Student: The target is a DUF3291 domain-containing protein from Alicyclobacillus.

Target sequence: MGYRLGVYTVGFISEQSPLLANHHQFIRETLLAKVQEESGLLRVAMPAGYRPTTPDIPVESGFLTYTMTVWRDLESVFHFTYKTHLHRRAMRELPDAYEKMPNGRAVYDVLWWFDDDAYPDDERAIVDEGARRMDYLIQEGPSPYAFDMKHPYDVHGLQADFRKLRDYA

Starting minibinder: MRPETKERIEKTIKELKGLNMFDSPGWPLKVFRYLRKNKGFTKKEAHQVVYYYDLKAKGMDPEPMSAYYDQ

Co-folded model of the target and the binder:
Amino acid sequence: MGYRLGVYTVGFISEQSPLLANHHQFIRETLLAKVQEESGLLRVAMPAGYRPTTPDIPVESGFLTYTMTVWRDLESVFHFTYKTHLHRRAMRELPDAYEKMPNGRAVYDVLWWFDDDAYPDDERAIVDEGARRMDYLIQEGPSPYAFDMKHPYDVHGLQADFRKLRDYA
Amino acid sequence: MRPETKERIEKTIKELKGLNMFDSPGWPLKVFRYLRKNKGFTKKEAHQVVYYYDLKAKGMDPEPMSAYYDQ
């Protein structure tokens, strides 16, 4: 039984953004390429034409976009987020394409540990679980059940060191 | 995990099962809020019950993760 790290992100693409029409497909294809590079990214669950429940966030405009990915461990997620060229380029372009969220960033994120075998091929179920974990996190705060990158918890439920992960992953 | 912490969590889960609190996909928030409002649990204690039951329901052993439960 393997424990894997689920990562679900939500943002709202600005109505004026030229990225709107193909954003979901572009992100999905980019992430699928990373699965083949032994990056620690194990699965991408972004089924075409599926729209998860919008989280309870006060955002009045824009179109919901999401990513749902499964990773080997926290270190792999942090390395992708803070060390890779692809992610750094996205972070530079993302603020212009996305509506500003109440957390002062372009997206919300939620992470949790789960048995990957619980969702073998049902990508919609995995996305729906991410949406529920995000709602819990936003409403009631971080815990090992649902956390964000700023409040990481390891597979044993212990709070991990955000700065160590960011700087050395 | 300390035995008294485990006993408290499992007693709580038994009571919640008797109230059918785990029967819907929205159970984590429903349980959290019930424990906070109706049972006087702290946020940490309510998170502990949600996390413990999520692991147990999925066939995982929450005991190796005991540091979180001991506050």

Tutor: All the structures and binding outcomes here are predictions from modeled complexes, not measurements.

Student: The first trial changes the binder's second helix: P to I at position 28, L to Q at position 29 and F to A at position 32. All three original residues touch target Y136, with P28 also meeting Y145, L29 meeting Q139 and E140, and F32 meeting E140. In what direction, if any, would this move predicted binding?

Tutor: Downward, with no reliable placement on the target. Disturbing the nonpolar cover over Y136 may be the cause, though no single substitution can be blamed. The starting design remains the incumbent.

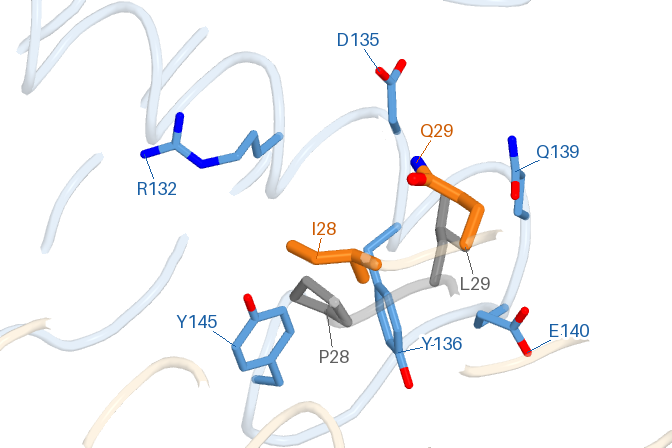
Binder substitutions P to I at position 28 and L to Q at position 29 near target Y136, Q139, E140 and Y145, with old side chains gray, new ones orange and target residues blue. Dashes in these pictures mark polar contacts in a single prediction; a bond that most other predictions lack is treated as absent in the text.

Student: Binder K43, in the third helix, just grazes target E140. What's K to E at position 43 likely to do to binding?

Tutor: Likely diminish it, and the modeled arrangement becomes uncertain. A negative charge near E140 probably turns attraction into repulsion.

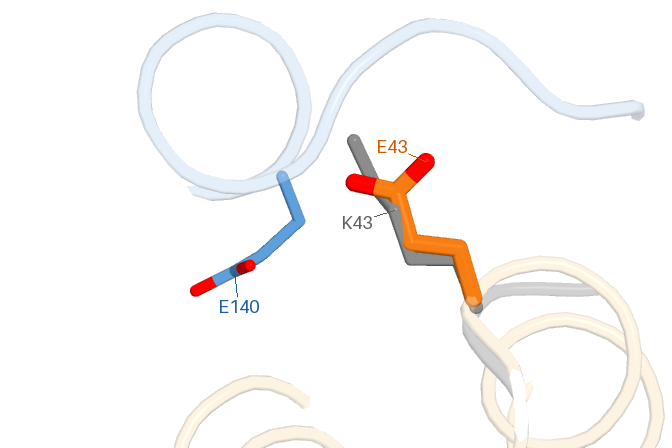
K to E at position 43, beside target E140.

Student: Binder M65 sits in a loop against target H156. With M to F at position 65, would the binder lose grip?

Tutor: No, its predicted grip stays about the same. The ring keeps H156 and reaches target Y3 and V155, apparently to little benefit. The incumbent stays.

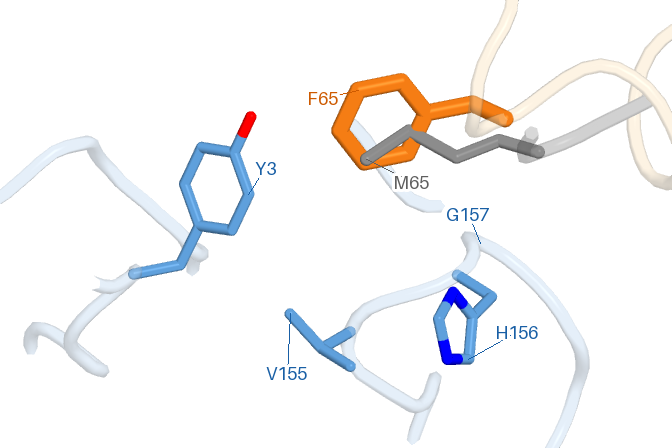
M to F at position 65, with target Y3, V155 and H156.

Student: Take P to V at position 28, F to N at position 32 and A to V at position 67. The first two sites rest on target Y136 and its neighbors, while A67, in the fourth helix, touches target L158. Which way would predicted binding move?

Tutor: Sharply downward, without a dependable complex. Losing both rings beside Y136 is a plausible cause, but the substitutions aren't tested separately.

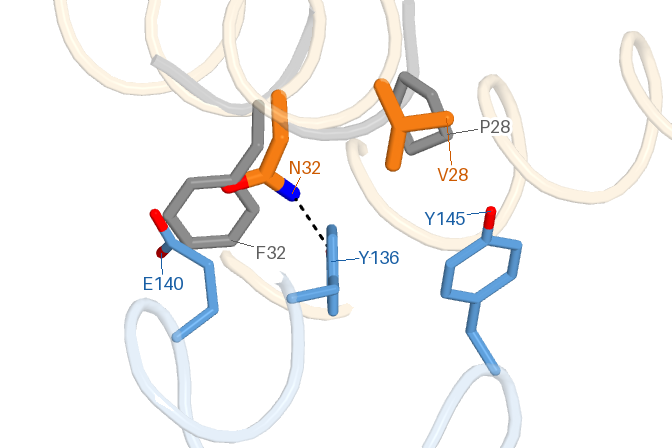
P to V at position 28 and F to N at position 32, near target Y136, E140 and Y145.

Student: Binder Y68, in the fourth helix, leans on target P144. What's Y to H at position 68 likely to do?

Tutor: Likely diminish binding greatly, leaving the binder's position unresolved. Proline stacks well against aromatic faces, and the smaller, more polar histidine may be a poor partner.

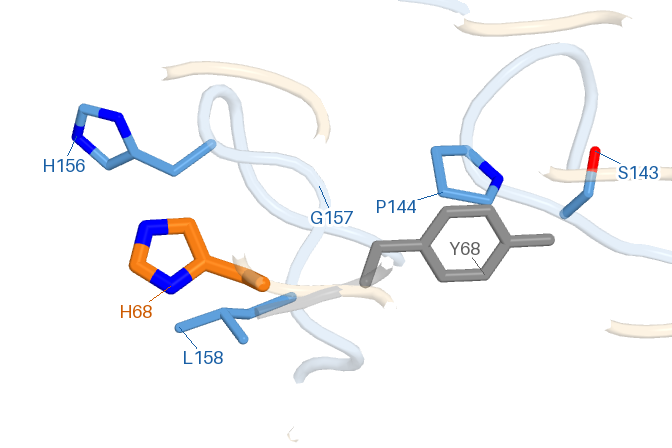
Y to H at position 68, near target P144, G157 and L158.

Student: Binder F32 lies against target Y136 and E140. With F to H at position 32, would the binder lose grip?

Tutor: No, its grip is predicted to tighten. H32 keeps those contacts and hydrogen-bonds to both residues. A ring with polar nitrogens seems to suit a surface offering a hydroxyl and a carboxylate. This becomes the incumbent.

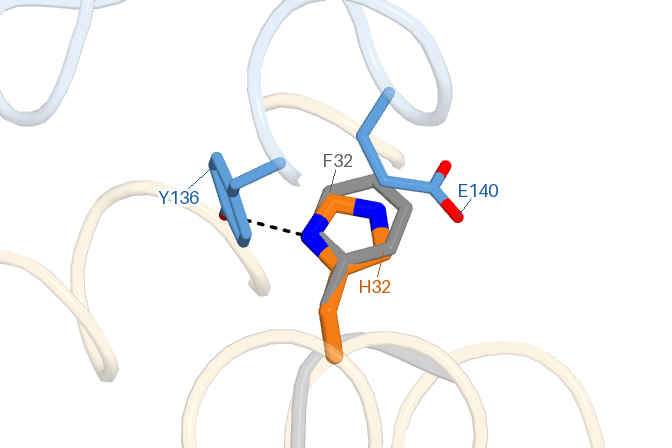
F to H at position 32, beside target Y136 and E140.

Student: Binder V50, in the third helix, nestles against target Y136 and Y145. In what direction would V to Y at position 50 move predicted binding?

Tutor: Far downward, and no convincing complex emerges. There is probably too little room for another ring against those tyrosines.

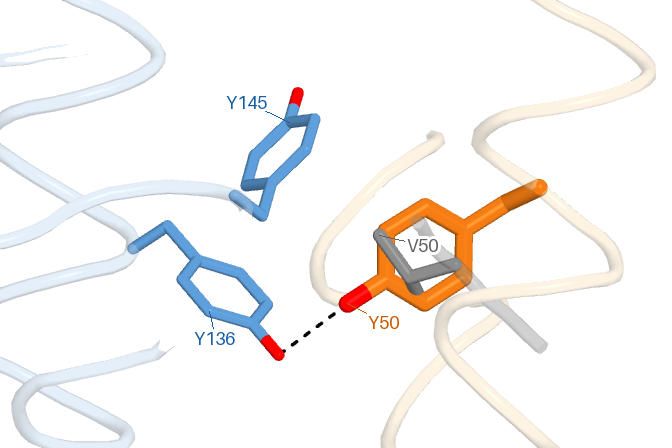
V to Y at position 50, with target Y136 and Y145.

Student: Now H to G at position 32, M to A at position 65 and Y to F at position 68. H32 bonds to target Y136 and E140, M65 touches target Y3 and H156, and Y68 meets target P144. What's the likely effect on binding?

Tutor: Likely a decrease. G32 has no lasting contact and A65 only brushes H156 and G157, while F68 keeps P144. Binder R36 gains a salt bridge to E140, which apparently cannot offset trimming those side chains.

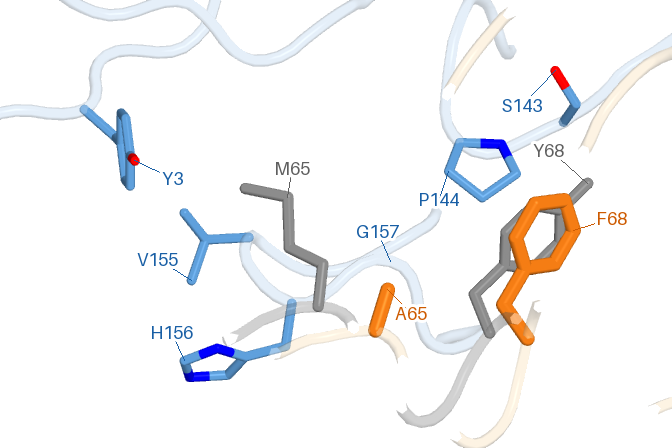
M to A at position 65 and Y to F at position 68, near target Y3, P144 and H156.

Student: Binder Q48, in the third helix, makes no consistent contact with the target. With Q to K at position 48, would the binder lose grip?

Tutor: No, its predicted grip tightens greatly, making this the incumbent. K48 makes no consistent contact either, and binder M60 loses one with target D115, so the contacts don't explain the gain.

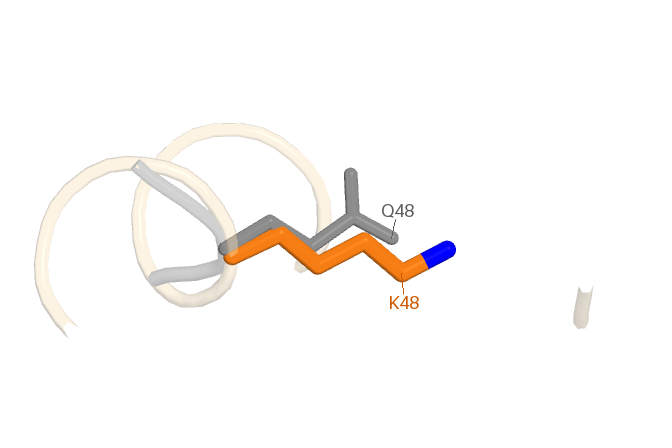
Q to K at position 48, with no target residue close enough to draw.

Student: Binder H32 both touches and hydrogen-bonds to target Y136 and E140. Which way would H to F at position 32 move predicted binding?

Tutor: Downward. Phenylalanine still lies against both but cannot form those bonds, which supports the idea that histidine's polar atoms matter. H32 stays.

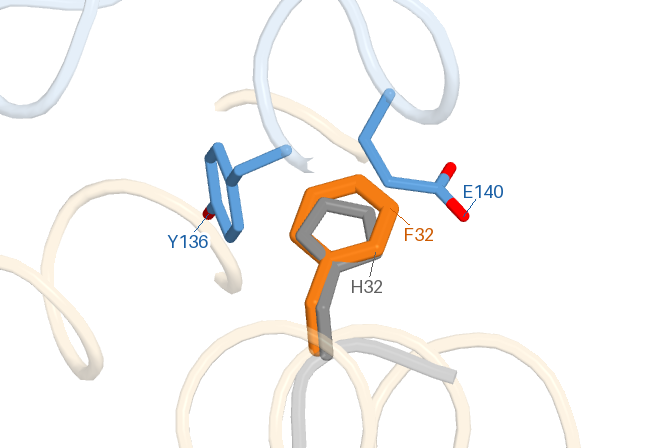
H to F at position 32, beside target Y136 and E140.

Student: Consider V to A at position 50, D to A at position 54 and Y to F at position 68. V50 touches target Y136 and Y145, and Y68 touches target P144 and G157. D54, in the third helix, forms a salt bridge with target R133 and meets Y145, close to the like-charged E129. What's likely to happen to binding?

Tutor: It likely falls steeply, with no trustworthy placement. The alanines give up nonpolar bulk and the salt bridge, which could explain it, but each substitution's share is unknown.

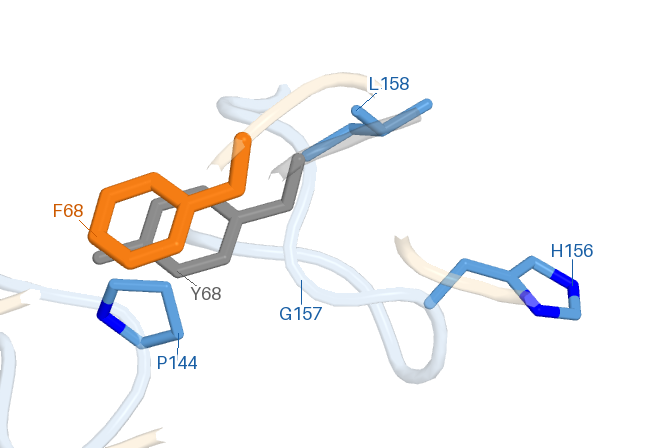
Y to F at position 68, near target P144, G157 and L158.

Student: In this incumbent, binder M65 touches target H156. Would M to F at position 65 loosen its grip?

Tutor: Yes, the predicted grip loosens. This time F65 meets only H156. Binder Y68 loses target G157, and binder D54 is no longer close to target E129. The ring may nudge its neighbors, and it helps in neither background.

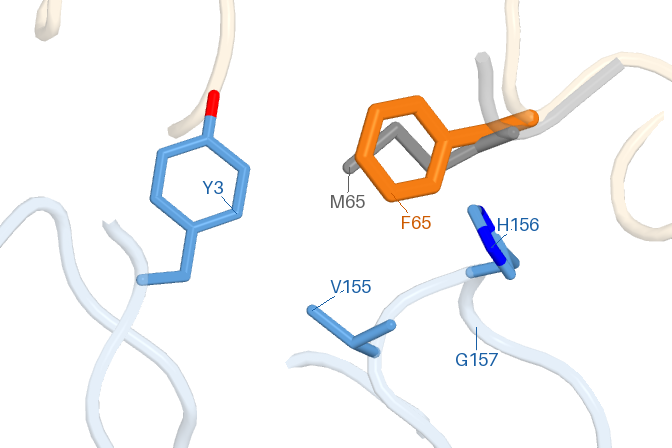
M to F at position 65, with target Y3, V155, H156 and G157.

Student: Binder L29 rests against target Y136, Q139 and E140. In what direction would L to F at position 29 move predicted binding?

Tutor: Steeply downward. F29 keeps Q139 and E140 but loses Y136. Binder R33 loses its hydrogen bond to Q139, though it now leans on E140, and binder M60 regains target D115. The ring seems too bulky to settle against Y136.

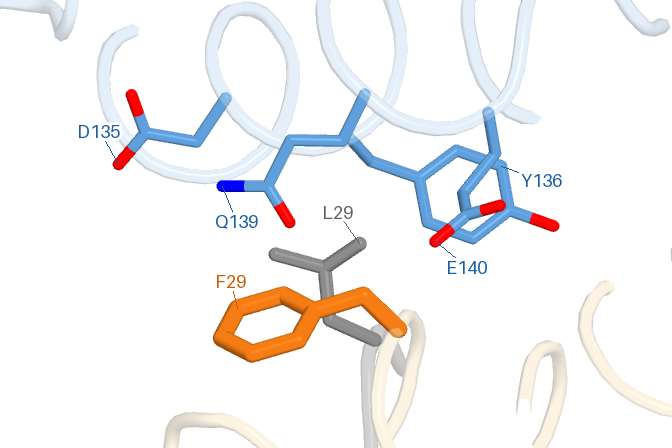
L to F at position 29, with target Y136, Q139 and E140.

Student: Next come L to P at position 29, Y to F at position 51 and M to Q at position 60. L29 touches target Y136, Q139 and E140, third-helix Y51 touches target P144 and Y145, and loop residue M60 touches target Y3. What's this likely to do to binding?

Tutor: Likely enhance it, so all three join the incumbent. P29 and F51 keep their predecessors' partners, while Q60 meets target A118 instead. Binder H32 loses its hydrogen bond to Y136, and binder H47 its bond to the E140 backbone. Proline may fit compactly and steady the early part of the helix, but the credit can't be divided.

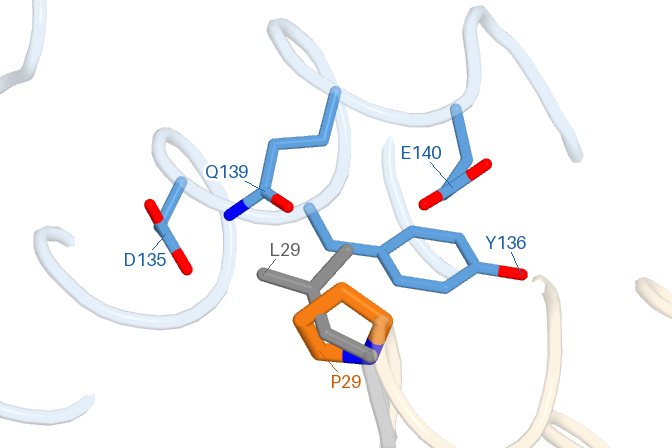
L to P at position 29, with target Y136, Q139 and E140.

Student: Binder K58, in the third helix, forms a salt bridge with target E129, near the like-charged R133. With K to R at position 58, would the binder lose grip?

Tutor: Yes, its predicted grip loosens greatly. R58 keeps both relationships, and binder M65 gains target Y3, so the contacts offer no clear explanation.

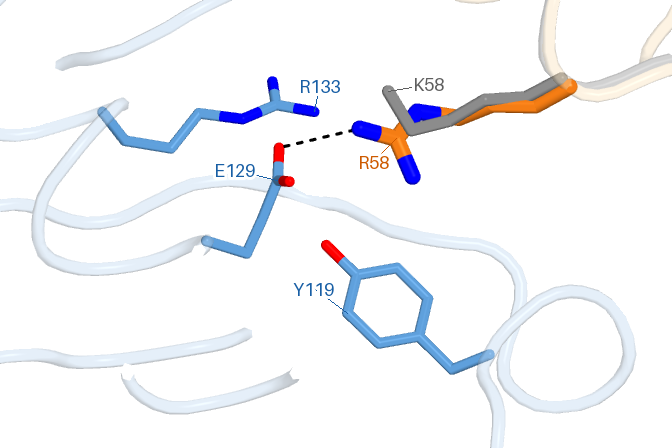
K to R at position 58, near target E129 and R133.

Student: The binder's terminal Q71 only skims target L158. Which way would Q to R at position 71 move predicted binding?

Tutor: Far downward. R71 lies more fully against L158, while binder H32 trades its hydrogen bond to target E140 for one to Y136. That trade might cost something, but hardly accounts for so large a drop.

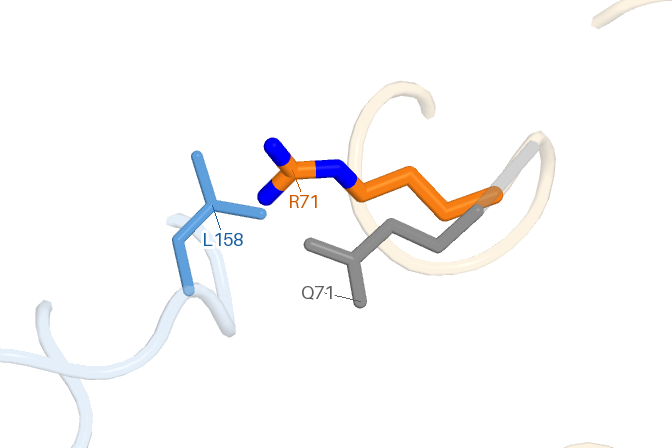
Q to R at position 71, beside target L158.

Student: Take H to N at position 32, D to L at position 54 and A to W at position 67. H32 touches target Y136 and bonds to E140, D54 pairs with target R133 beside Y145, and A67 meets target L158. What's the likely effect on binding?

Tutor: Likely a large loss, with no settled complex. Removing the ring, breaking the salt bridge or crowding L158 could each contribute.

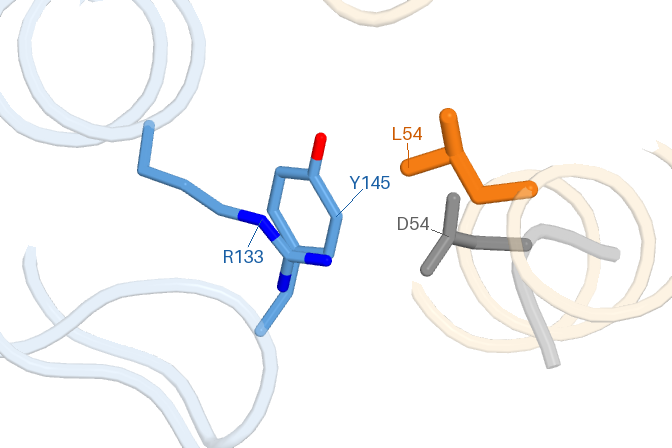
D to L at position 54, near target R133 and Y145.

Student: Binder H47, in the third helix, hydrogen-bonds to target Y136 and also touches E140 and S143. With H to Y at position 47, would the binder lose grip?

Tutor: Yes, its predicted grip loosens greatly, and its placement becomes doubtful. Tyrosine is probably too long to fit there and preserve that bond.

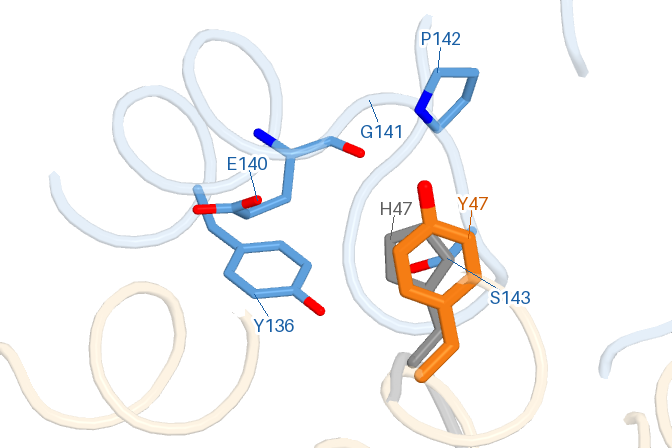
H to Y at position 47, laid onto the incumbent's pose beside target Y136, E140 and S143.

Student: Which design is best overall?

Tutor: The incumbent carrying P29, H32, K48, F51 and Q60. It has a confidently modeled interface and is predicted to bind far better than the start.

Final sequence: MRPETKERIEKTIKELKGLNMFDSPGWPPKVHRYLRKNKGFTKKEAHKVVFYYDLKAKGQDPEPMSAYYDQ

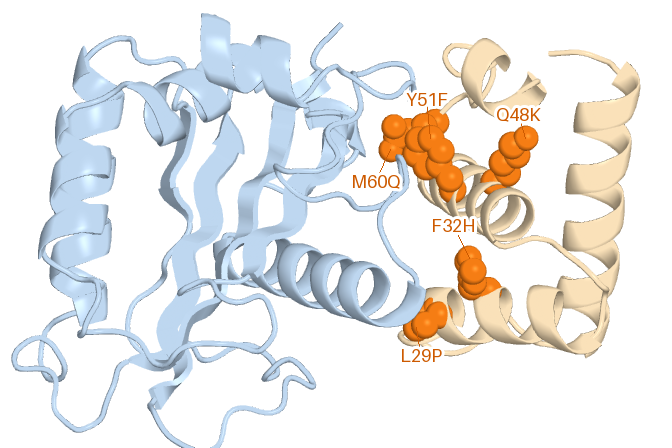
The final complex, with the target pale blue, the binder pale orange and side chains that differ from the start as orange spheres.

Student: What does this target want from a binder?

Tutor: The predictions favor compact nonpolar side chains, binder P28, P29 and V50, around target Y136 and Y145, with aromatic F51 and Y68 against target P144. They favor histidines at binder positions 32 and 47, bonding to target E140 and Y136 respectively. Binder R33 and K43 put positive charge near E140, while D54 and K58 pair with target R133 and E129, although P28, R33, F51 and D54 are never tested alone. Lysine is also favored at binder position 48, for reasons the contacts don't reveal.

They disfavor large aromatic rings at binder positions 29, 47 and 50, glutamate at 43, histidine at 68, and arginine at 58 or 71. Extra contact at the edge, as with F65 or R71, brings no predicted gain.